The starting design is a 63-residue helical minibinder that lays its second and third helices against an HTH LuxR-type domain-containing protein from Saccharothrix. All structures and binding changes here come from computer prediction, with nothing measured in the lab.

Target: MVDAQLVLRKAGGEFAARLGAVPADLLGRDFTDLFHGESRSDLRGQCVRLLAHGEGGFAHSAEIVDDRGPRSVEVVVMAVRSGLMVTVKSAGPADGSKRILSNIDARILEAIALGQSTVRITTRLYLSRQGVDYHVGTMLRKLKAANRAALVSRAYTLGILDPGSWPPRVQPDFVKQA

Starting binder: MTEKERALVEAIERFRRQGPSEKEMRHYARVMLHIYAAAGNVEDFLEAAEPYFREAMRRRRLQ

Folding the sequences together gives this model.
Amino acid sequence: MVDAQLVLRKAGGEFAARLGAVPADLLGRDFTDLFHGESRSDLRGQCVRLLAHGEGGFAHSAEIVDDRGPRSVEVVVMAVRSGLMVTVKSAGPADGSKRILSNIDARILEAIALGQSTVRITTRLYLSRQGVDYHVGTMLRKLKAANRAALVSRAYTLGILDPGSWPPRVQPDFVKQA
Amino acid sequence: MTEKERALVEAIERFRRQGPSEKEMRHYARVMLHIYAAAGNVEDFLEAAEPYFREAMRRRRLQ
């Protein structure tokens, strides 16, 4: 529970553990100070806007540094009567961290592995060229690849694509649930 | 191009000397095919293929 001043008033054990802390160390602190970089300022801005509206919520990726080093989490914030309800979902646990591709990302990656051009991908998937370029750019960043060839190479290295499968298919474990 | 080509050829030769199974050879050939299909030119293919091959050989030696 976070009040109108963004101060933590209640912290559950699971919430604190996901942030690498104990509840007592979190209470009375600005909740956004637990995060790093641009995600801190982005979270703060969204929280202030949410408090002003008094209803709704948002989800935002954020980065923390704890005893285990830097890691990414998903922060879900909801407006409630007394302030904000904050939930932290770990992106770091093995099962959760695998689900990095949308269904559209997966279809585009499969098409790229077949050597299909952007134009063919737009036709097959009913997307604009800008839409395909957006999804490719997102995947390049997520997989740390400089181009399409590197993207496919990284996908096979990480097990996102399995060479035992034909045609190329993105493994379901890496696809976000609809 | 010759430097990157030599690196890939040397990696393939080292991998071949390890005695991979027929199944392993088919998998690596398929991966190379798909990297090539995604590449727009030979240089991008060579840059992408060599690291995959190097990592594959490293994992095999650790068995």
């Amino acid at each position: 529970m976070v009040d109108a001043q963004l101060v933590l008033r209640k912290a559950g054990g699971e919430f604190a553990a996901r942030l690498g802390a104990v509840p007592a160390d979190l209470l009375g602190r600005d909740f956004t100070d637990l995060f790093h970089g641009e995600s801190r300022s982005d979270l703060r801005g969204q929280c202030v806007r949410l408090l002003a509206h008094g209803e709704g919520g948002f989800a935002h990726s954020a980065e923390i540094v704890d005893d285990r080093g830097p890691r990414s989490v998903e922060v879900v914030v909801m407006a409630v009567r007394s302030g904000l309800m904050v939930t932290v979902k770990s992106a770091g646990p093995a099962d959760g961290s695998k689900r990095i591709l949308s269904n559209i990302d997966a279809r585009i990656l499969e098409a790229i592995a077949l050597g299909q051009s952007t134009v063919r991908i737009t036709t097959r998937l009913y997307l604009s060229r800008q839409g395909v370029d957006y999804h490719v750019g997102t995947m390049l960043r997520k997989l740390k690849a400089a181009n399409r060839a590197a993207l496919v190479s990284r996908a096979y290295t990480l097990g996102i694509l399995d060479p035992g499968s034909w045609p190329p298919r993105v493994q379901p474990d890496f696809v976000k649930q609809a | 191009m010759t430097e990157k080509e030599r690196a890939l050829v040397e990696a393939i030769e080292r991998f071949r000397r390890q005695g991979p199974s027929e199944k392993e050879m088919r998998h690596y050939a398929r991966v190379m095919l798909h990297i090539y299909a995604a590449a727009g030119n030979v240089e991008d293919f060579l840059e992408a293929a060599e690291p995959y091959f190097r990592e594959a050989m490293r994992r095999r030696r650790l068995q």

Binder helix 2 runs from the target loop holding P163 and W166, across Y156, to I112 and V152. Helix 3 lies along the target's stretch from N147 to T157. Each mutant is compared with the template, the best design so far, and its swaps are kept only if it becomes the new template.

## Mutant 1: V31→I

V31, in binder helix 2, rests against the target's Y156 and P163. The swap is predicted to be deleterious. The model cannot place the mutant reliably, perhaps because one extra carbon crowds the space between these two rings.

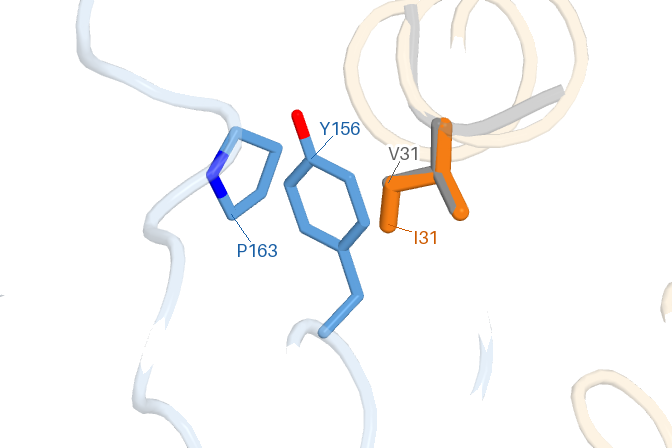
V31→I beside target Y156 and P163, with the old side chain gray, the new one orange and target residues blue. Here and below, any dashes link polar atoms that lie close in one sampled model; the text follows the consensus of the predictions, so the two can differ.

## Mutant 2: H27→D

One turn earlier, H27 touches the target's P163 and G164. Aspartate here is predicted to be neutral, so the template stays. It still reaches P163, suggesting that the ring and its G164 contact add little.

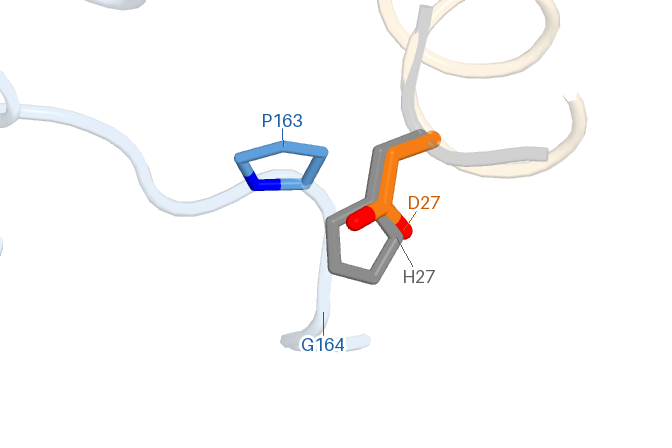
H27→D near target P163 and G164, with the old binder laid onto the new pose.

## Mutant 3: H34→F, I35→L, A39→S, E55→P

H34 hydrogen-bonds to the backbone of target A113 and contacts Y156, W166 and P168, while I35 leans on target S153. A39, in a loop, and E55, in helix 3, only graze the target's A149 and T157, respectively.

This mutant is far less likely to bind, by the model, and has no reliable placement. Phenylalanine cannot make histidine's hydrogen bond, and proline tends to break helices, but no single swap can be blamed.

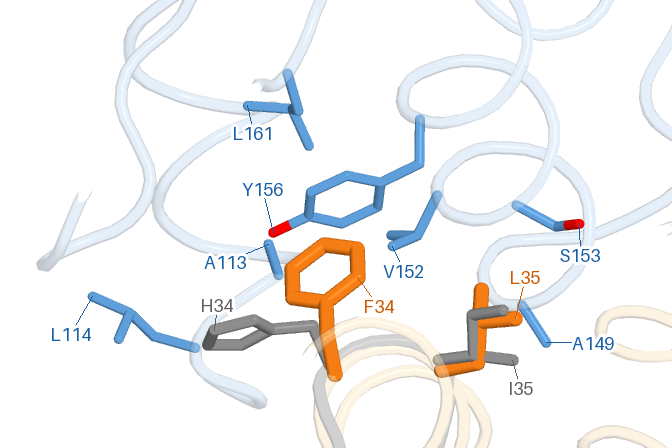
H34→F and I35→L laid onto the earlier pose, near target A113, S153 and Y156.

## Mutant 4: I35→S

Here I35, the helix 2 residue against target S153, changes alone. The result is a much poorer predicted binder, with no trustworthy pose. Small, polar serine probably leaves a gap where isoleucine supplies nonpolar bulk.

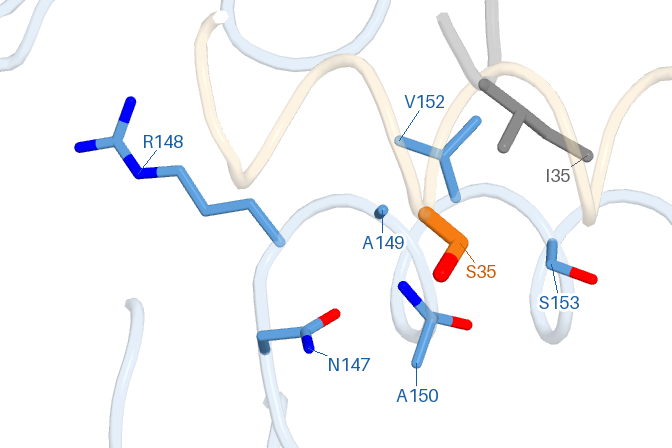
I35→S laid onto the earlier pose, near target A149, V152 and S153.

## Mutant 5: A38→F

The methyl group of A38, late in helix 2, nestles among the target's I112, R148 and V152. Phenylalanine is predicted to impair binding severely. No dependable pose emerges, plausibly because the ring is too large for this recess.

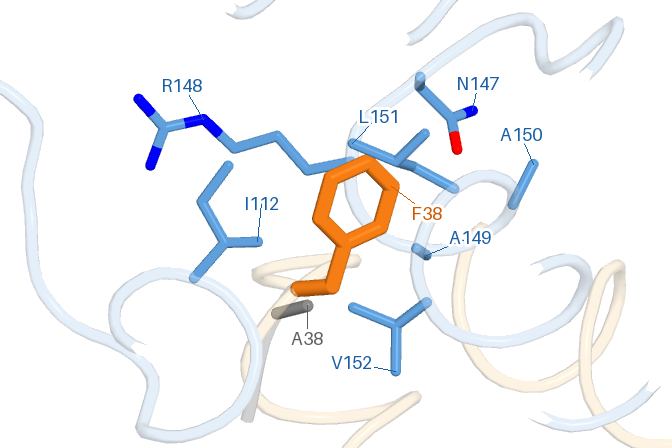
A38→F laid onto the earlier pose, among target I112, R148 and V152.

## Mutant 6: R30→N

R30, in helix 2, hydrogen-bonds to the backbone of target P163 and lies against W166. Asparagine is predicted to be beneficial, and this mutant becomes the template.

N30 keeps the P163 bond and adds one to the backbone of target S165. Binder H34 also switches its hydrogen bond from A113 to Y156. A short amide may hold this loop with less loss of flexibility than a long arginine.

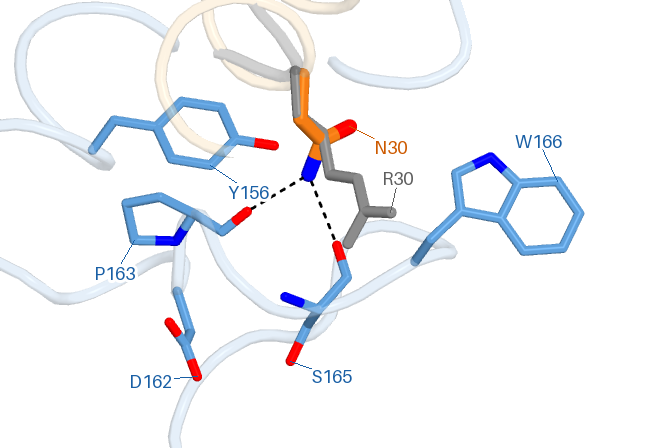
R30→N near target P163, S165 and W166, with the old binder laid onto the new pose.

## Mutant 7: P51→A

P51 sits within helix 3 and makes no lasting target contact. The mutant is superior by the score, so A51 joins N30 in the template.

Alanine makes no steady contact either, but binder D44 now touches and hydrogen-bonds to target N147. Restoring the backbone NH that proline lacks may regularize the helix and seat D44 better.

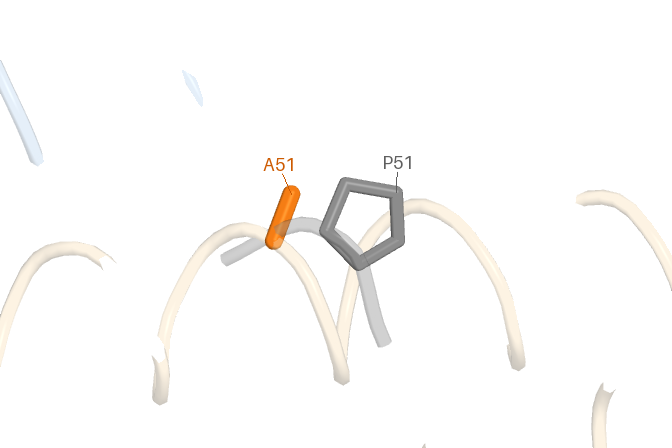
P51→A, with no target residue close enough to draw.

## Mutant 8: R14→K

R14 lies in helix 1, without steady contact with the target. Predicted binding is essentially unchanged, and the swap is not kept. Lysine preserves the charge and likewise stays off the interface.

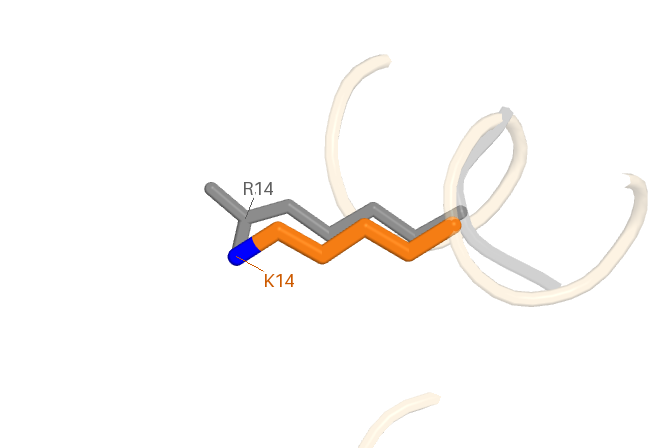
R14→K, with no target residue near enough to show.

## Mutant 9: L33→F, A38→D, A48→E, R59→Q

In helix 2, L33 touches target W166 and A38 occupies its recess. In helix 3, A48 meets target A149 and bonds through its backbone to S153, while R59 hydrogen-bonds to the backbone of target T157.

Together the swaps are predicted to be strongly deleterious, leaving the pose uncertain. Forcing carboxylates into two close-fitting alanine sites is a plausible cause, though the four effects cannot be separated.

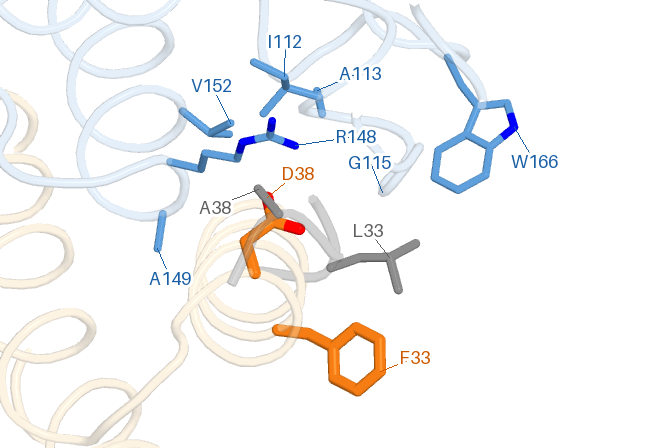
A38→D and L33→F laid onto the earlier pose, near target I112, R148, V152 and W166.

## Mutant 10: A37→L

A37, in helix 2, just brushes the target from I112 to G115. With leucine, the mutant is about as likely to bind, by the model, and the template stands.

L37 settles against target L114, and binder H34 trades its Y156 bond for the A113 backbone. However, binder L33 and H34 both lose touch with target W166, so gains and losses may cancel.

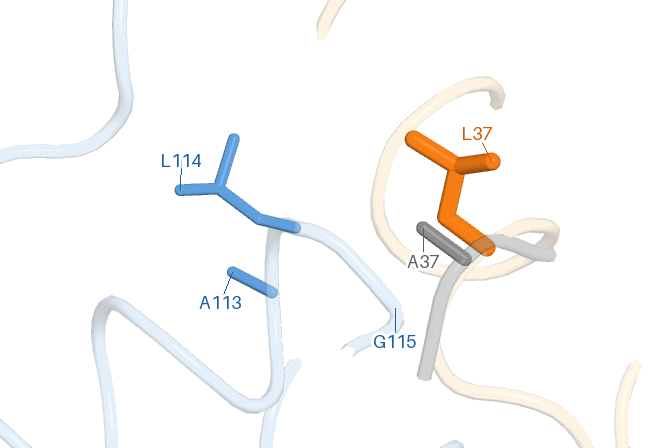
A37→L beside target A113, L114 and G115.

## Mutant 11: H27→D

This swap returns on the template carrying N30 and A51, where H27 still touches target P163 and G164. It is again predicted to be neutral and is left out.

D27 keeps only P163. Binder H34 regains its A113 backbone bond but nestles less closely against that residue, N30 loses its S165 bond, and L33 leaves W166. These shifts apparently balance.

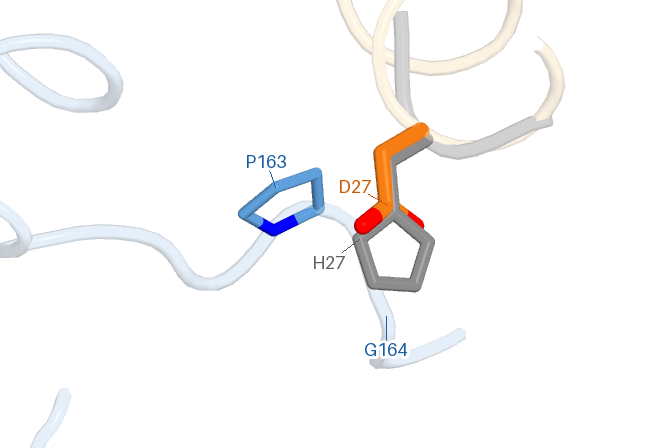
H27→D next to target P163 and G164.

## Mutant 12: H27→D, A37→L, G40→D, L62→A

H27 touches target P163 and G164, and A37 skims the stretch around L114. Neither G40, in the loop after helix 2, nor L62, at the end of helix 3, contacts the target steadily. The combination is predicted to improve binding greatly, and all four swaps enter the template.

D27 meets P163 and L37 meets L114, while D40 and A62 form no lasting contacts. Binder H34 bonds to A113 instead of Y156, and both it and L33 release W166. Much the same happens in the neutral mutants, so the contacts do not explain the gain. It could come from D40, A62 or the swaps acting together.

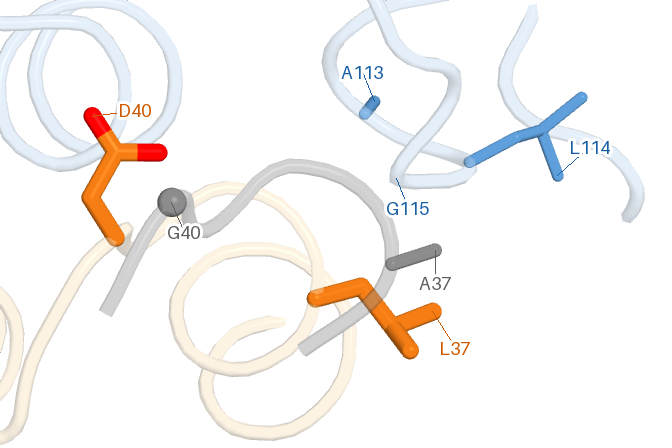
A37→L and G40→D, with target A113, L114 and G115.

## Mutant 13: F45→A

F45, in helix 3, makes only glancing contact with target A149. The mutant is inferior by the score. Alanine keeps that faint contact, so the interface offers no explanation; the ring may instead support the binder's own fold.

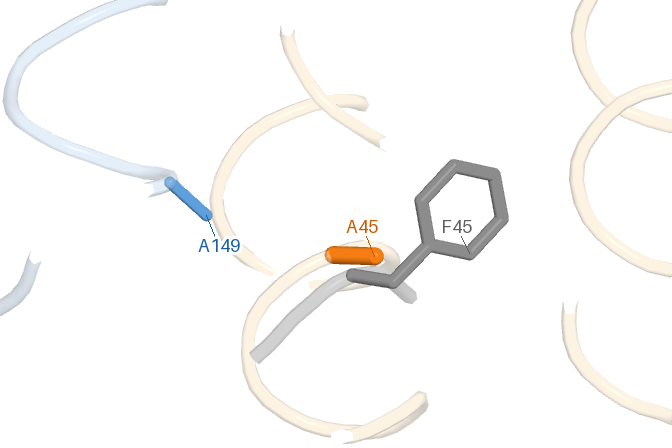
F45→A near target A149.

## Mutant 14: N30→E

N30 now hydrogen-bonds to the backbone of target P163. Glutamate makes a far poorer predicted binder.

The pose shifts, and E30 forms a salt bridge with target R18 and hydrogen bonds with target S90 and T157. Unlike arginine and asparagine, charged glutamate cannot donate a side-chain hydrogen bond to a backbone carbonyl, which may be why it leaves P163.

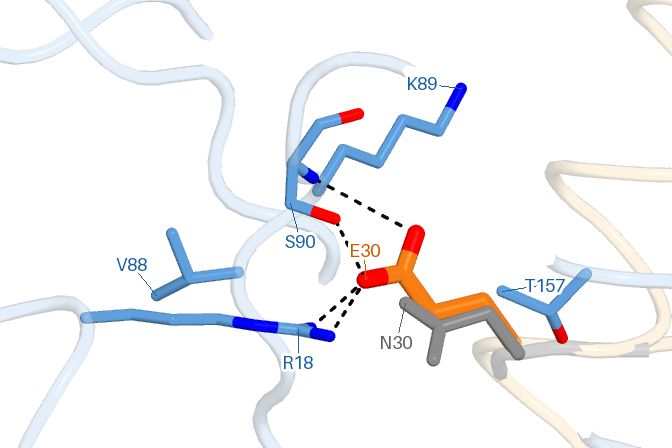
N30→E with target R18, S90 and T157, the old binder laid onto the new pose.

## Mutant 15: A38→I

A38 still sits among target I112, R148 and V152. Isoleucine is predicted to impair binding sharply.

I38 keeps those neighbours and adds A113 and A149. Binder H34 regains its Y156 bond and W166 contact, but L37 loses L114. As with phenylalanine, the likely trouble is bulk: a side chain can touch more residues while fitting worse.

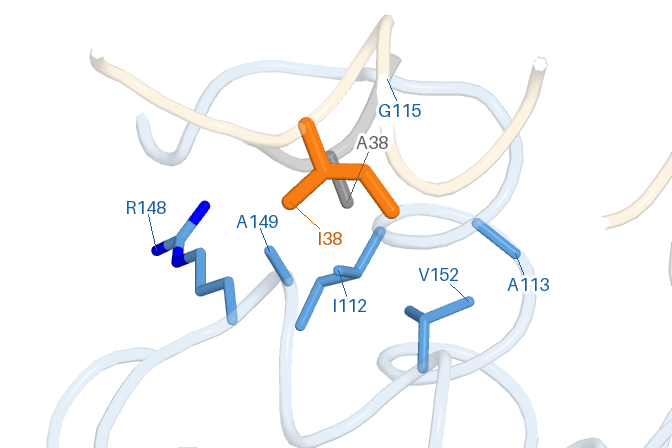
A38→I among target I112, A113, R148, A149 and V152.

## Mutant 16: A48→L

A48 lies against target A149, close enough for its backbone to hydrogen-bond to S153. By the model, the leucine mutant is much less likely to bind, and its position is unresolved. The larger side chain probably props the helices apart.

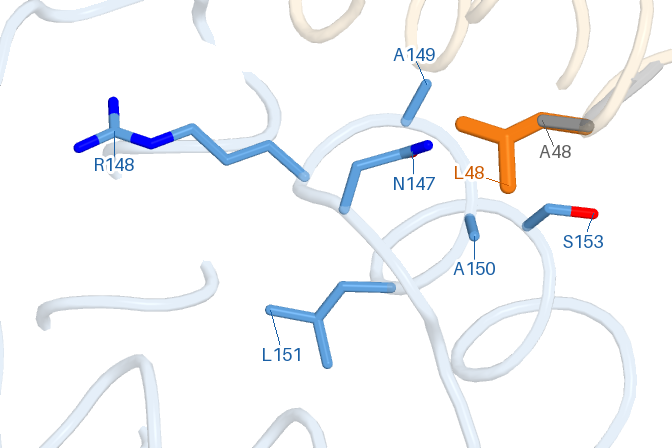
A48→L laid onto the earlier pose, near target A149 and S153.

## Mutant 17: Y52→E

Y52, in helix 3, rests on target Y156. This swap is predicted to be deleterious. E52 hydrogen-bonds to target S153 and binder H34 regains W166, but the Y156 contact and A48's backbone bond disappear. One polar bond seems a poor trade for aromatic packing.

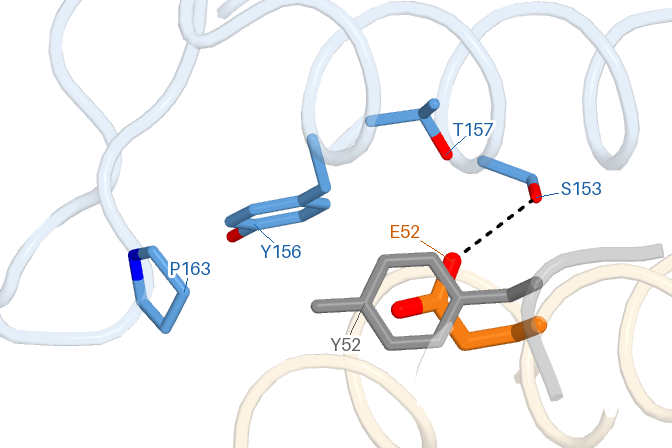
Y52→E near target S153 and Y156.

## What the target wants

The best design is mutant 12, carrying H27→D, R30→N, A37→L, G40→D, P51→A and L62→A. It is a far better predicted binder than the start, with a confidently modelled interface.

Final binder: MTEKERALVEAIERFRRQGPSEKEMRDYANVMLHIYLAADNVEDFLEAAEAYFREAMRRRRAQ

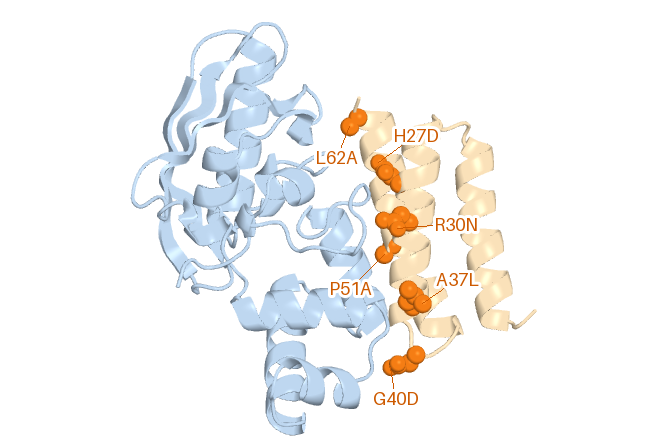
The final complex, target pale blue and binder pale orange, with side chains that differ from the start as orange spheres.

The predictions favor alanine at binder positions 38 and 48, where the binder closely approaches the target's I112, V152 and A149. Around these they favor valine at 31 against Y156 and P163, nonpolar bulk at 35 against A149 and S153, and an aromatic at 52 against Y156. Position 30 does best with a short hydrogen-bond donor for the P163 backbone.

Binder H34, D44 and R59 supply modelled hydrogen bonds to target A113, N147 and T157, though none is changed alone. The predictions also favor phenylalanine at 45 and alanine over proline at 51. D27, L37, D40 and A62 are favored as a set.

They argue against enlarging 31, 38 or 48, shrinking 35 or 45, and placing glutamate at 30 or 52.